# Exploring antibody substitutions against an OmpR/PhoB-type domain

The target was an OmpR/PhoB-type domain-containing protein from Phytohabitans.

Target sequence: MLRWLDREVELTRLEHDFLHRLLDAPGQVLTYERLHLEVWGNQHLGRGSDIHSVVRRVRRKLAEVQAAATIHAVRGVGFRLTAA

Starting antibody Fv, numbered sequentially along each chain: VH: QVQLTESGPGLVAPSQSLSITCTVSGFSLTDFNLHWVRQPPGKGLEWLVVINFFGLIDYNSALKSRLSISKDNSKSQVFLKMNSLQTDDTAMYYCARRGGLDYWGQGTTLTVSS VL: DIELTQSPATLSVTPGDSVSLSCRASQSVSRFFHWYQQKSHESPRLLIKYVSTLESGIPSRFSGSGSGTDFTLSINSVETEDFGMYFCQQYYDFRLTFGGGTKLEIK

In silico complex, binder last:
Amino acid sequence: MLRWLDREVELTRLEHDFLHRLLDAPGQVLTYERLHLEVWGNQHLGRGSDIHSVVRRVRRKLAEVQAAATIHAVRGVGFRLTAA
Amino acid sequence: QVQLTESGPGLVAPSQSLSITCTVSGFSLTDFNLHWVRQPPGKGLEWLVVINFFGLIDYNSALKSRLSISKDNSKSQVFLKMNSLQTDDTAMYYCARRGGLDYWGQGTTLTVSS
Amino acid sequence: DIELTQSPATLSVTPGDSVSLSCRASQSVSRFFHWYQQKSHESPRLLIKYVSTLESGIPSRFSGSGSGTDFTLSINSVETEDFGMYFCQQYYDFRLTFGGGTKLEIK
Repeated sequence: MLRWLDREVELTRLEHDFLHRLLDAPGQVLTYERLHLEVWGNQHLGRGSDIHSVVRRVRRKLAEVQAAATIHAVRGVGFRLTAA
Repeated sequence: QVQLTESGPGLVAPSQSLSITCTVSGFSLTDFNLHWVRQPPGKGLEWLVVINFFGLIDYNSALKSRLSISKDNSKSQVFLKMNSLQTDDTAMYYCARRGGLDYWGQGTTLTVSS
Repeated sequence: DIELTQSPATLSVTPGDSVSLSCRASQSVSRFFHWYQQKSHESPRLLIKYVSTLESGIPSRFSGSGSGTDFTLSINSVETEDFGMYFCQQYYDFRLTFGGGTKLEIK
């Protein structure tokens, strides 16, 4: 469950763990490799084509609850989260 | 570089209140979560509270009724208050950042004694 | 709250020995699990974050493994500077808890 002020939305386990990992390091760029290891817990799946799908779904859910947080893509590197 | 510095009263009588301040530098409180952790002499670590970078707060449930936390982002300070102090609140009090606590202050000692 | 149980409470070893420290969570913490070292009269120091990622500046003789509820910190060939307290920590459910600690001491 993602809750922001008086709004809430359900997250899958993977969406929760991804967002939680970014929230632990606001503003820090987390590489695709680090996210695969630390969120998916698996290096043998290759480049996990689903990371972008998870990002898209989490971005949508952040918008649904009107959260003041933005997930930035850093081309070829990974993602970072900032307030507003 | 990144620094956290705790300051507090040192010695407090039982039943009174603790007020301690964490002053940070090298990062903004709008970008990082800030935690308080205590350690009684010769004992383990006990988490007290977090104020996250949005200003949302989670407390140790056993201590929630006695704790309050706030911050001033412009002064780079986080404030912890604990009421109704007893001798078993004697401990080193640390502030630390993030959820894997990557930077810790040096701590400030609180002694609760009559 | 999620309880973390560390074992053993004390490990007595000779420098050069390899050791493993155990931490068990009362429920899954996914990968939001970390290890700390604390030497006498110092603040705790983050060693390993997210189960297995070494913090910058931590020697490669330290490693972490596990998932869900069972986690292990391993030290390959203990050095004299490694003696001290080791704590596990979780922060999965927005309520942070520490294990009770394992003391690593010279035999």

All structures and outcomes described here were predicted by computation rather than measured.

## 1. Light T53→S

Light T53→S, in CDR-L2, strengthened the modelled interaction. Serine kept threonine's hydrogen bond to target E38 and also packed against that residue, so removing a methyl group may have allowed a closer fit. This candidate became the working design.

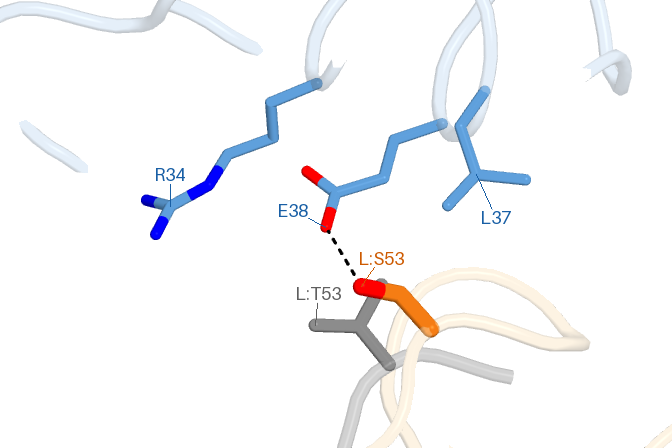
Light T53→S near target R34, L37 and E38, with the old side chain gray, the new one orange and target residues blue. Throughout, dashed lines are the polar contacts of just the one model drawn; a bond that most other predictions lack is treated as absent in the text.

## 2. Light Y92→F

With light Y92→F in CDR-L3, the modelled interaction was essentially unchanged. Removing the hydroxyl cost hydrogen bonds to target R13 and D17, but the residue still lay against target H16 and bonded to H20 through its backbone. Elsewhere, the heavy G99 backbone gained a hydrogen bond to target D24. The hydroxyl appeared dispensable, although the working design kept tyrosine.

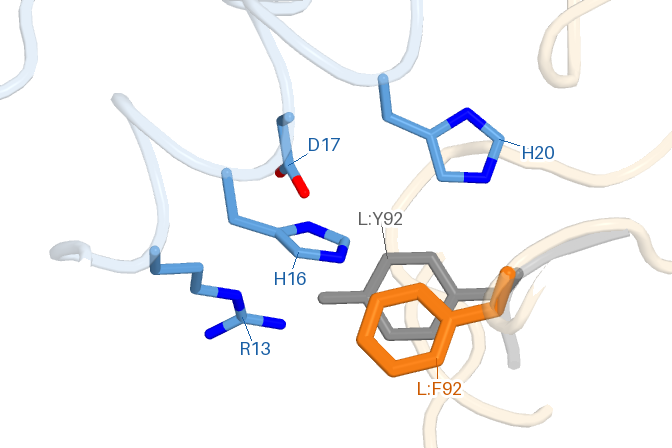
Light Y92→F with target R13, H16, D17 and H20.

## 3. Light F32→S

Light F32→S, in CDR-L1, left the modelled interaction about as strong as before. Phenylalanine had rested against target D17, H20 and R21, whereas serine only grazed H20, and light Y92 lost its bond to D17. New contacts from heavy R98 and G99 to target D24 may have compensated. The substitution was not kept.

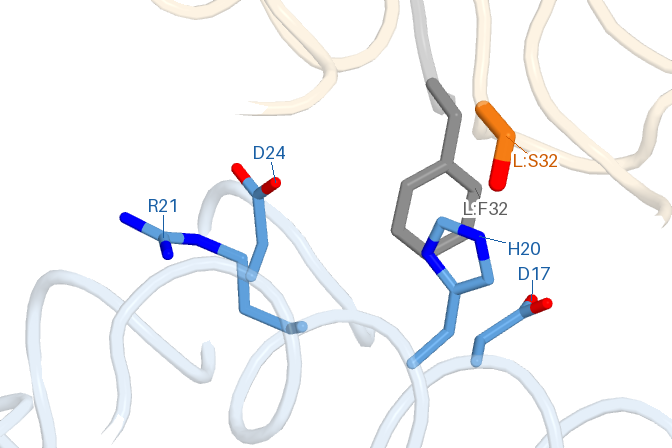
Light F32→S beside target D17, H20, R21 and D24.

## 4. Heavy D31→N

Heavy D31→N, in CDR-H1, made the modelled interaction stronger and joined the working design. Both side chains merely brushed target P26. The substitution removed a negative charge with little change in size, but the contacts did not explain the gain.

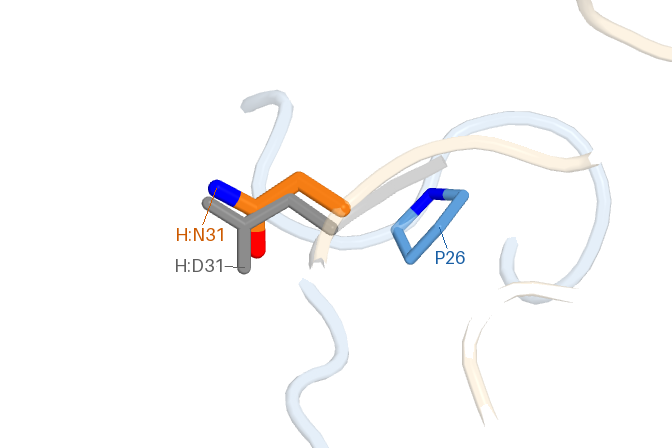
Heavy D31→N next to target P26.

## 5. Heavy N33→E

After heavy N33→E in CDR-H1, the modelled interaction became far weaker. Asparagine had hydrogen-bonded to the backbone of target L23, and the candidate could not be placed reliably on the target. Glutamate is longer, charged and lacks the amide's hydrogen-bond donor, any of which might have mattered. Asparagine stayed.

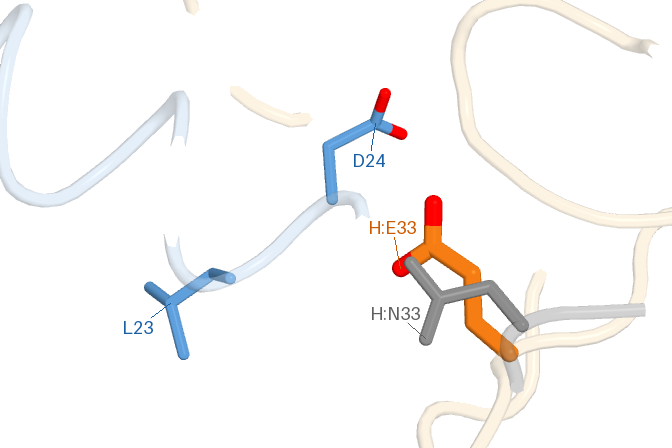
Heavy N33→E with target L23 and D24.

## 6. Light Y92→N

Light Y92→N weakened the modelled interaction and was set aside. Tyrosine's packing on target H16 and its backbone bond to H20 gave way to glancing contacts with target R13, H16 and H20. Since phenylalanine had been tolerated, the aromatic ring seemed to be the useful feature.

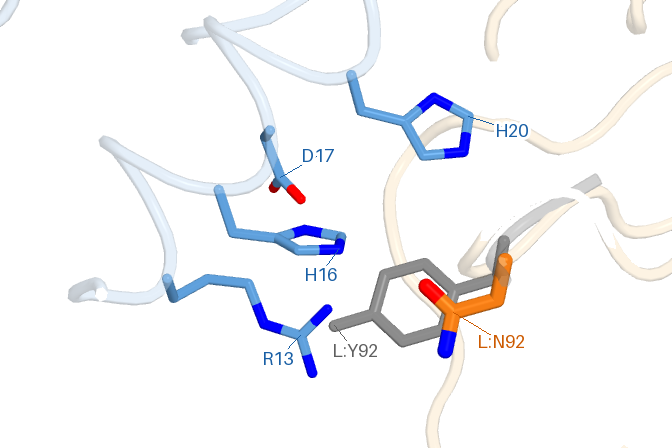
Light Y92→N among target R13, H16, D17 and H20.

## 7. Heavy G99→Q

Heavy G99→Q, in CDR-H3, gave a much weaker modelled interaction. Glutamine preserved the backbone hydrogen bond to target D24 and added packing there, while heavy R98 gained a salt bridge to the same residue. These contacts did not account for the loss. The loop may have needed glycine's conformational freedom, and the working design retained it.

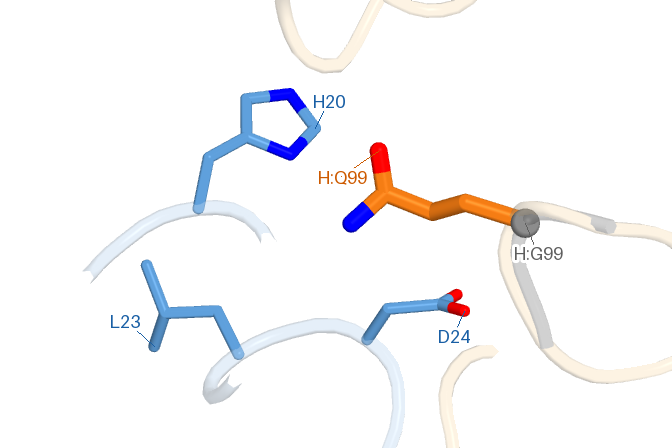
Heavy G99→Q near target H20, L23 and D24.

## 8. Light R31→F

With light R31→F in CDR-L1, the modelled interaction got weaker. Arginine had hydrogen-bonded to the backbone of target E38 and touched V39 and G41. Phenylalanine spread across target D17, R21, E38, V39 and N42 but could not supply that bond, and light S53 also lost its bond to E38. Broader packing apparently did not replace these polar contacts, so arginine remained.

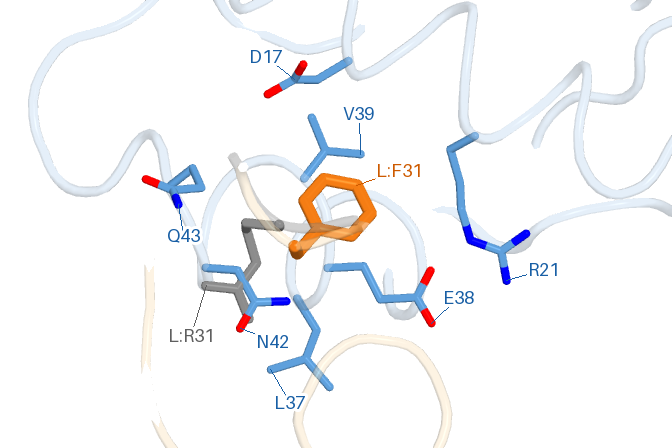
Light R31→F with target D17, R21, E38, V39 and N42.

## 9. Light S30→N

Light S30→N, in CDR-L1, weakened the modelled interaction sharply and was dropped. Asparagine kept serine's hydrogen bond to target D17 and added one to R13. However, light Y91 lost its packing on target H20, as did light F94 on target L23. The larger side chain may have gained its local bond at the expense of CDR-L3's fit.

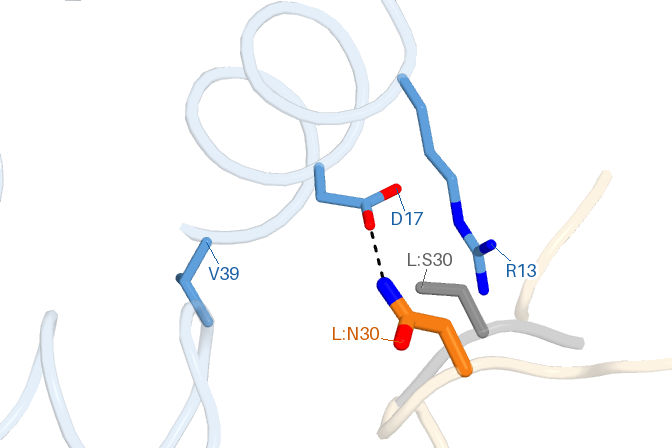
Light S30→N beside target R13, D17 and V39.

## 10. Light Y50→N

The candidate carrying light Y50→N, in CDR-L2, had a far weaker modelled interaction. Tyrosine had hydrogen-bonded to target R21 and D24 while lying against R21 and E38. Asparagine kept only the R21 bond, and heavy R98 lost its bond to target Q28. The short amide probably could not span this charged patch, and tyrosine was retained.

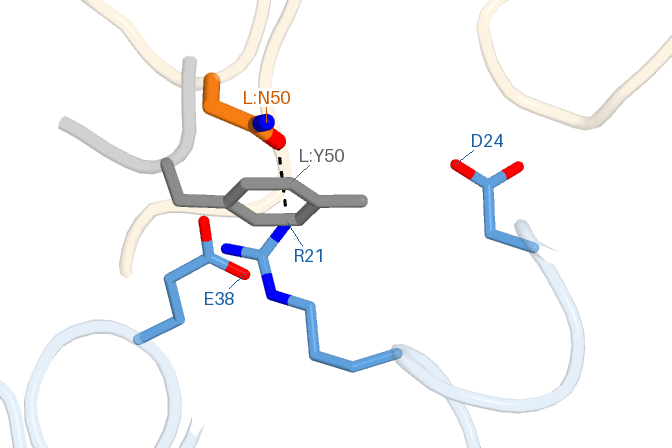
Light Y50→N with target R21, D24 and E38.

## 11. Light F32→L

With light F32→L, the modelled interaction grew stronger. Leucine kept the packing on target H20 but gave up D17, while light S30 gained a hydrogen bond to target R13 and heavy R98 reached target A25. Given serine's neutral result, the ring seemed unnecessary, and a smaller hydrophobic group may have preserved useful packing while letting its neighbors settle. Leucine was carried forward.

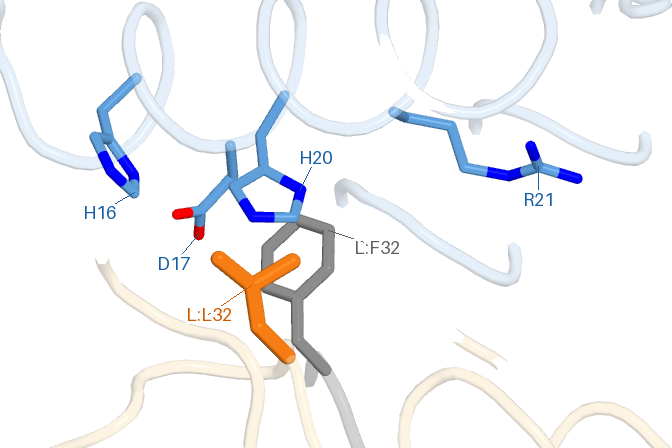
Light F32→L near target H16, D17, H20 and R21.

## 12. Heavy L101→I / light Y91→S

Heavy L101→I / light Y91→S, in CDR-H3 and CDR-L3, together strengthened the modelled interaction. Heavy position 101 had no lasting target contact before or after, and serine gave up tyrosine's packing and backbone bond to target H20. The heavy G100 backbone gained a hydrogen bond to target D24, perhaps through a loop adjustment. Both substitutions entered the working design, and neither could be credited alone.

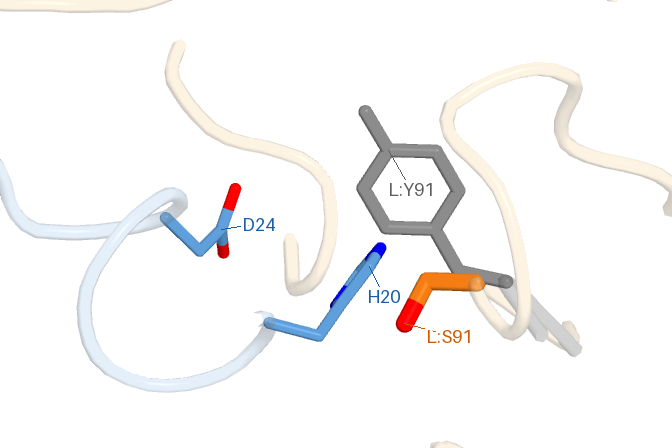
Light Y91→S with target H20 and D24.

## 13. Light Y50→R

Light Y50→R made the modelled interaction much weaker and was discarded. Tyrosine had packed against target R21 and E38 and bonded to D24, but no dependable arrangement emerged for arginine. Despite the nearby acidic residues, positive charge seemed no better a replacement for the hydroxyl-bearing ring than an amide had been.

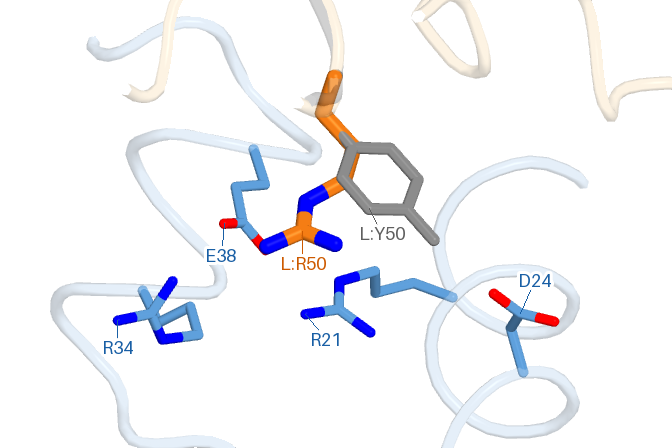
Light Y50→R overlaid on the earlier design's pose, with target R21, D24, R34 and E38.

## 14. Heavy L56→Q

After heavy L56→Q in CDR-H2, the modelled interaction became stronger. Leucine had made no persistent target contact, and glutamine only skimmed target W4. Nearby, heavy F54 traded packing on target A68 for L23. That shift, or a more polar residue at the interface edge, may have helped. This candidate became the working design.

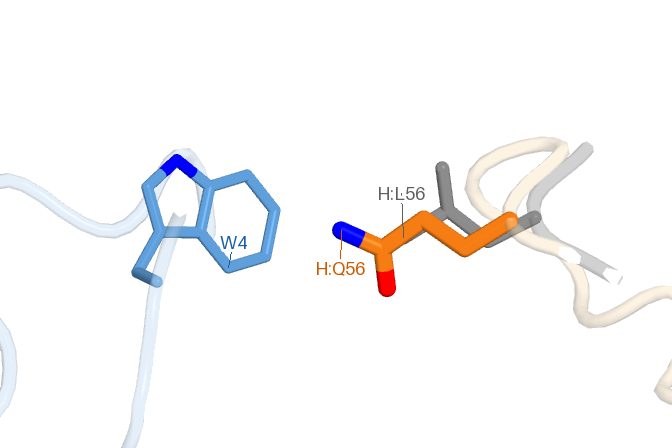
Heavy L56→Q next to target W4.

## 15. Heavy F53→Y

Heavy F53→Y, in CDR-H2, greatly weakened the modelled interaction. Phenylalanine had nestled against target L23, P26, L81 and A83. Tyrosine lost both leucines, and heavy F54 lost target L23 and A69. The hydroxyl was probably unwelcome in this hydrophobic patch, and gains elsewhere, including a salt bridge from heavy R98 to target D24, did not compensate. Phenylalanine stayed.

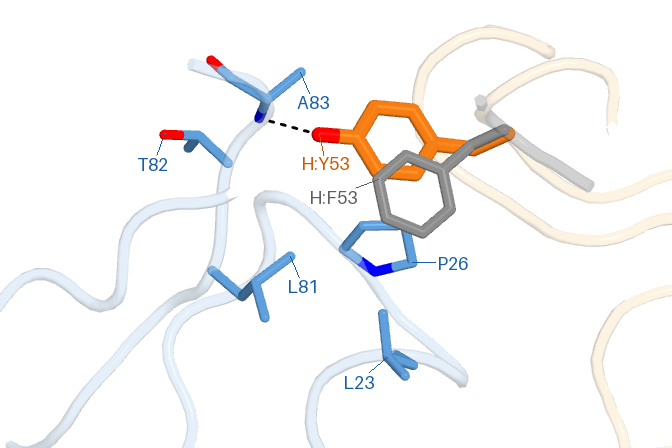
Heavy F53→Y among target L23, P26, L81, T82 and A83.

## 16. Heavy N33→F / light R31→Y

Combining heavy N33→F / light R31→Y left the modelled interaction far weaker. Phenylalanine replaced the bond to the target L23 backbone with packing. Tyrosine lay against target W40 and G41 but lacked arginine's bonds to the L37 and E38 backbone. Heavy R98 also lost its bond to target Q28. The missing hydrogen bonds were a plausible cause, though the substitutions' effects could not be separated. Neither was kept.

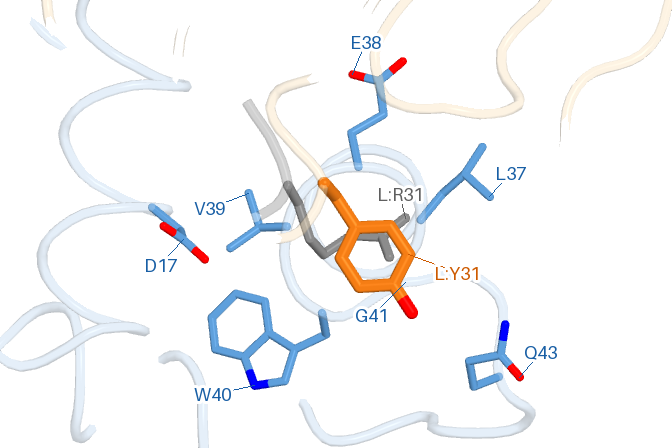
Light R31→Y near target L37, E38, W40 and G41.

## The resulting design

Candidate 14 was the best overall, with a far stronger modelled interaction than the starting antibody. It carried heavy D31→N / L56→Q / L101→I and light F32→L / T53→S / Y91→S.

Final sequence: VH: QVQLTESGPGLVAPSQSLSITCTVSGFSLTNFNLHWVRQPPGKGLEWLVVINFFGQIDYNSALKSRLSISKDNSKSQVFLKMNSLQTDDTAMYYCARRGGIDYWGQGTTLTVSS VL: DIELTQSPATLSVTPGDSVSLSCRASQSVSRLFHWYQQKSHESPRLLIKYVSSLESGIPSRFSGSGSGTDFTLSINSVETEDFGMYFCQQSYDFRLTFGGGTKLEIK

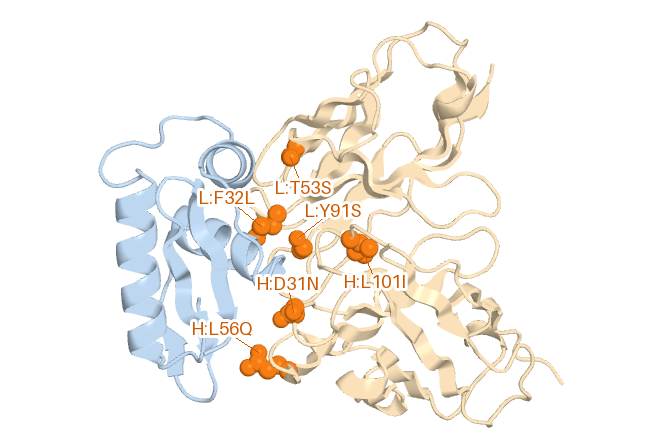
The final complex, with the target pale blue, the binder pale orange and side chains that differ from the start as orange spheres.

## What the predictions favored

The predictions favored nonpolar rings at heavy F53 and the unvaried F54, covering the hydrophobic patch around target L23 and A83. On the polar surface, they favored light Y50 spanning target R21, D24 and E38, small serines at light 30 and 53, and heavy G99 in a loop whose backbone bonded to target D24. Heavy N33 and light R31 supplied hydrogen bonds to the target backbone. Leucine at light 32 suited target H20, and an aromatic ring at light 92 suited target H16.

They disfavored a hydroxyl on heavy F53, larger amides at light 30 or heavy 99, and the tested replacements of light Y50, light R31 and heavy N33. Extra contacts alone were a poor guide: predicted binding improved with changes around these anchors that left the anchors themselves in place.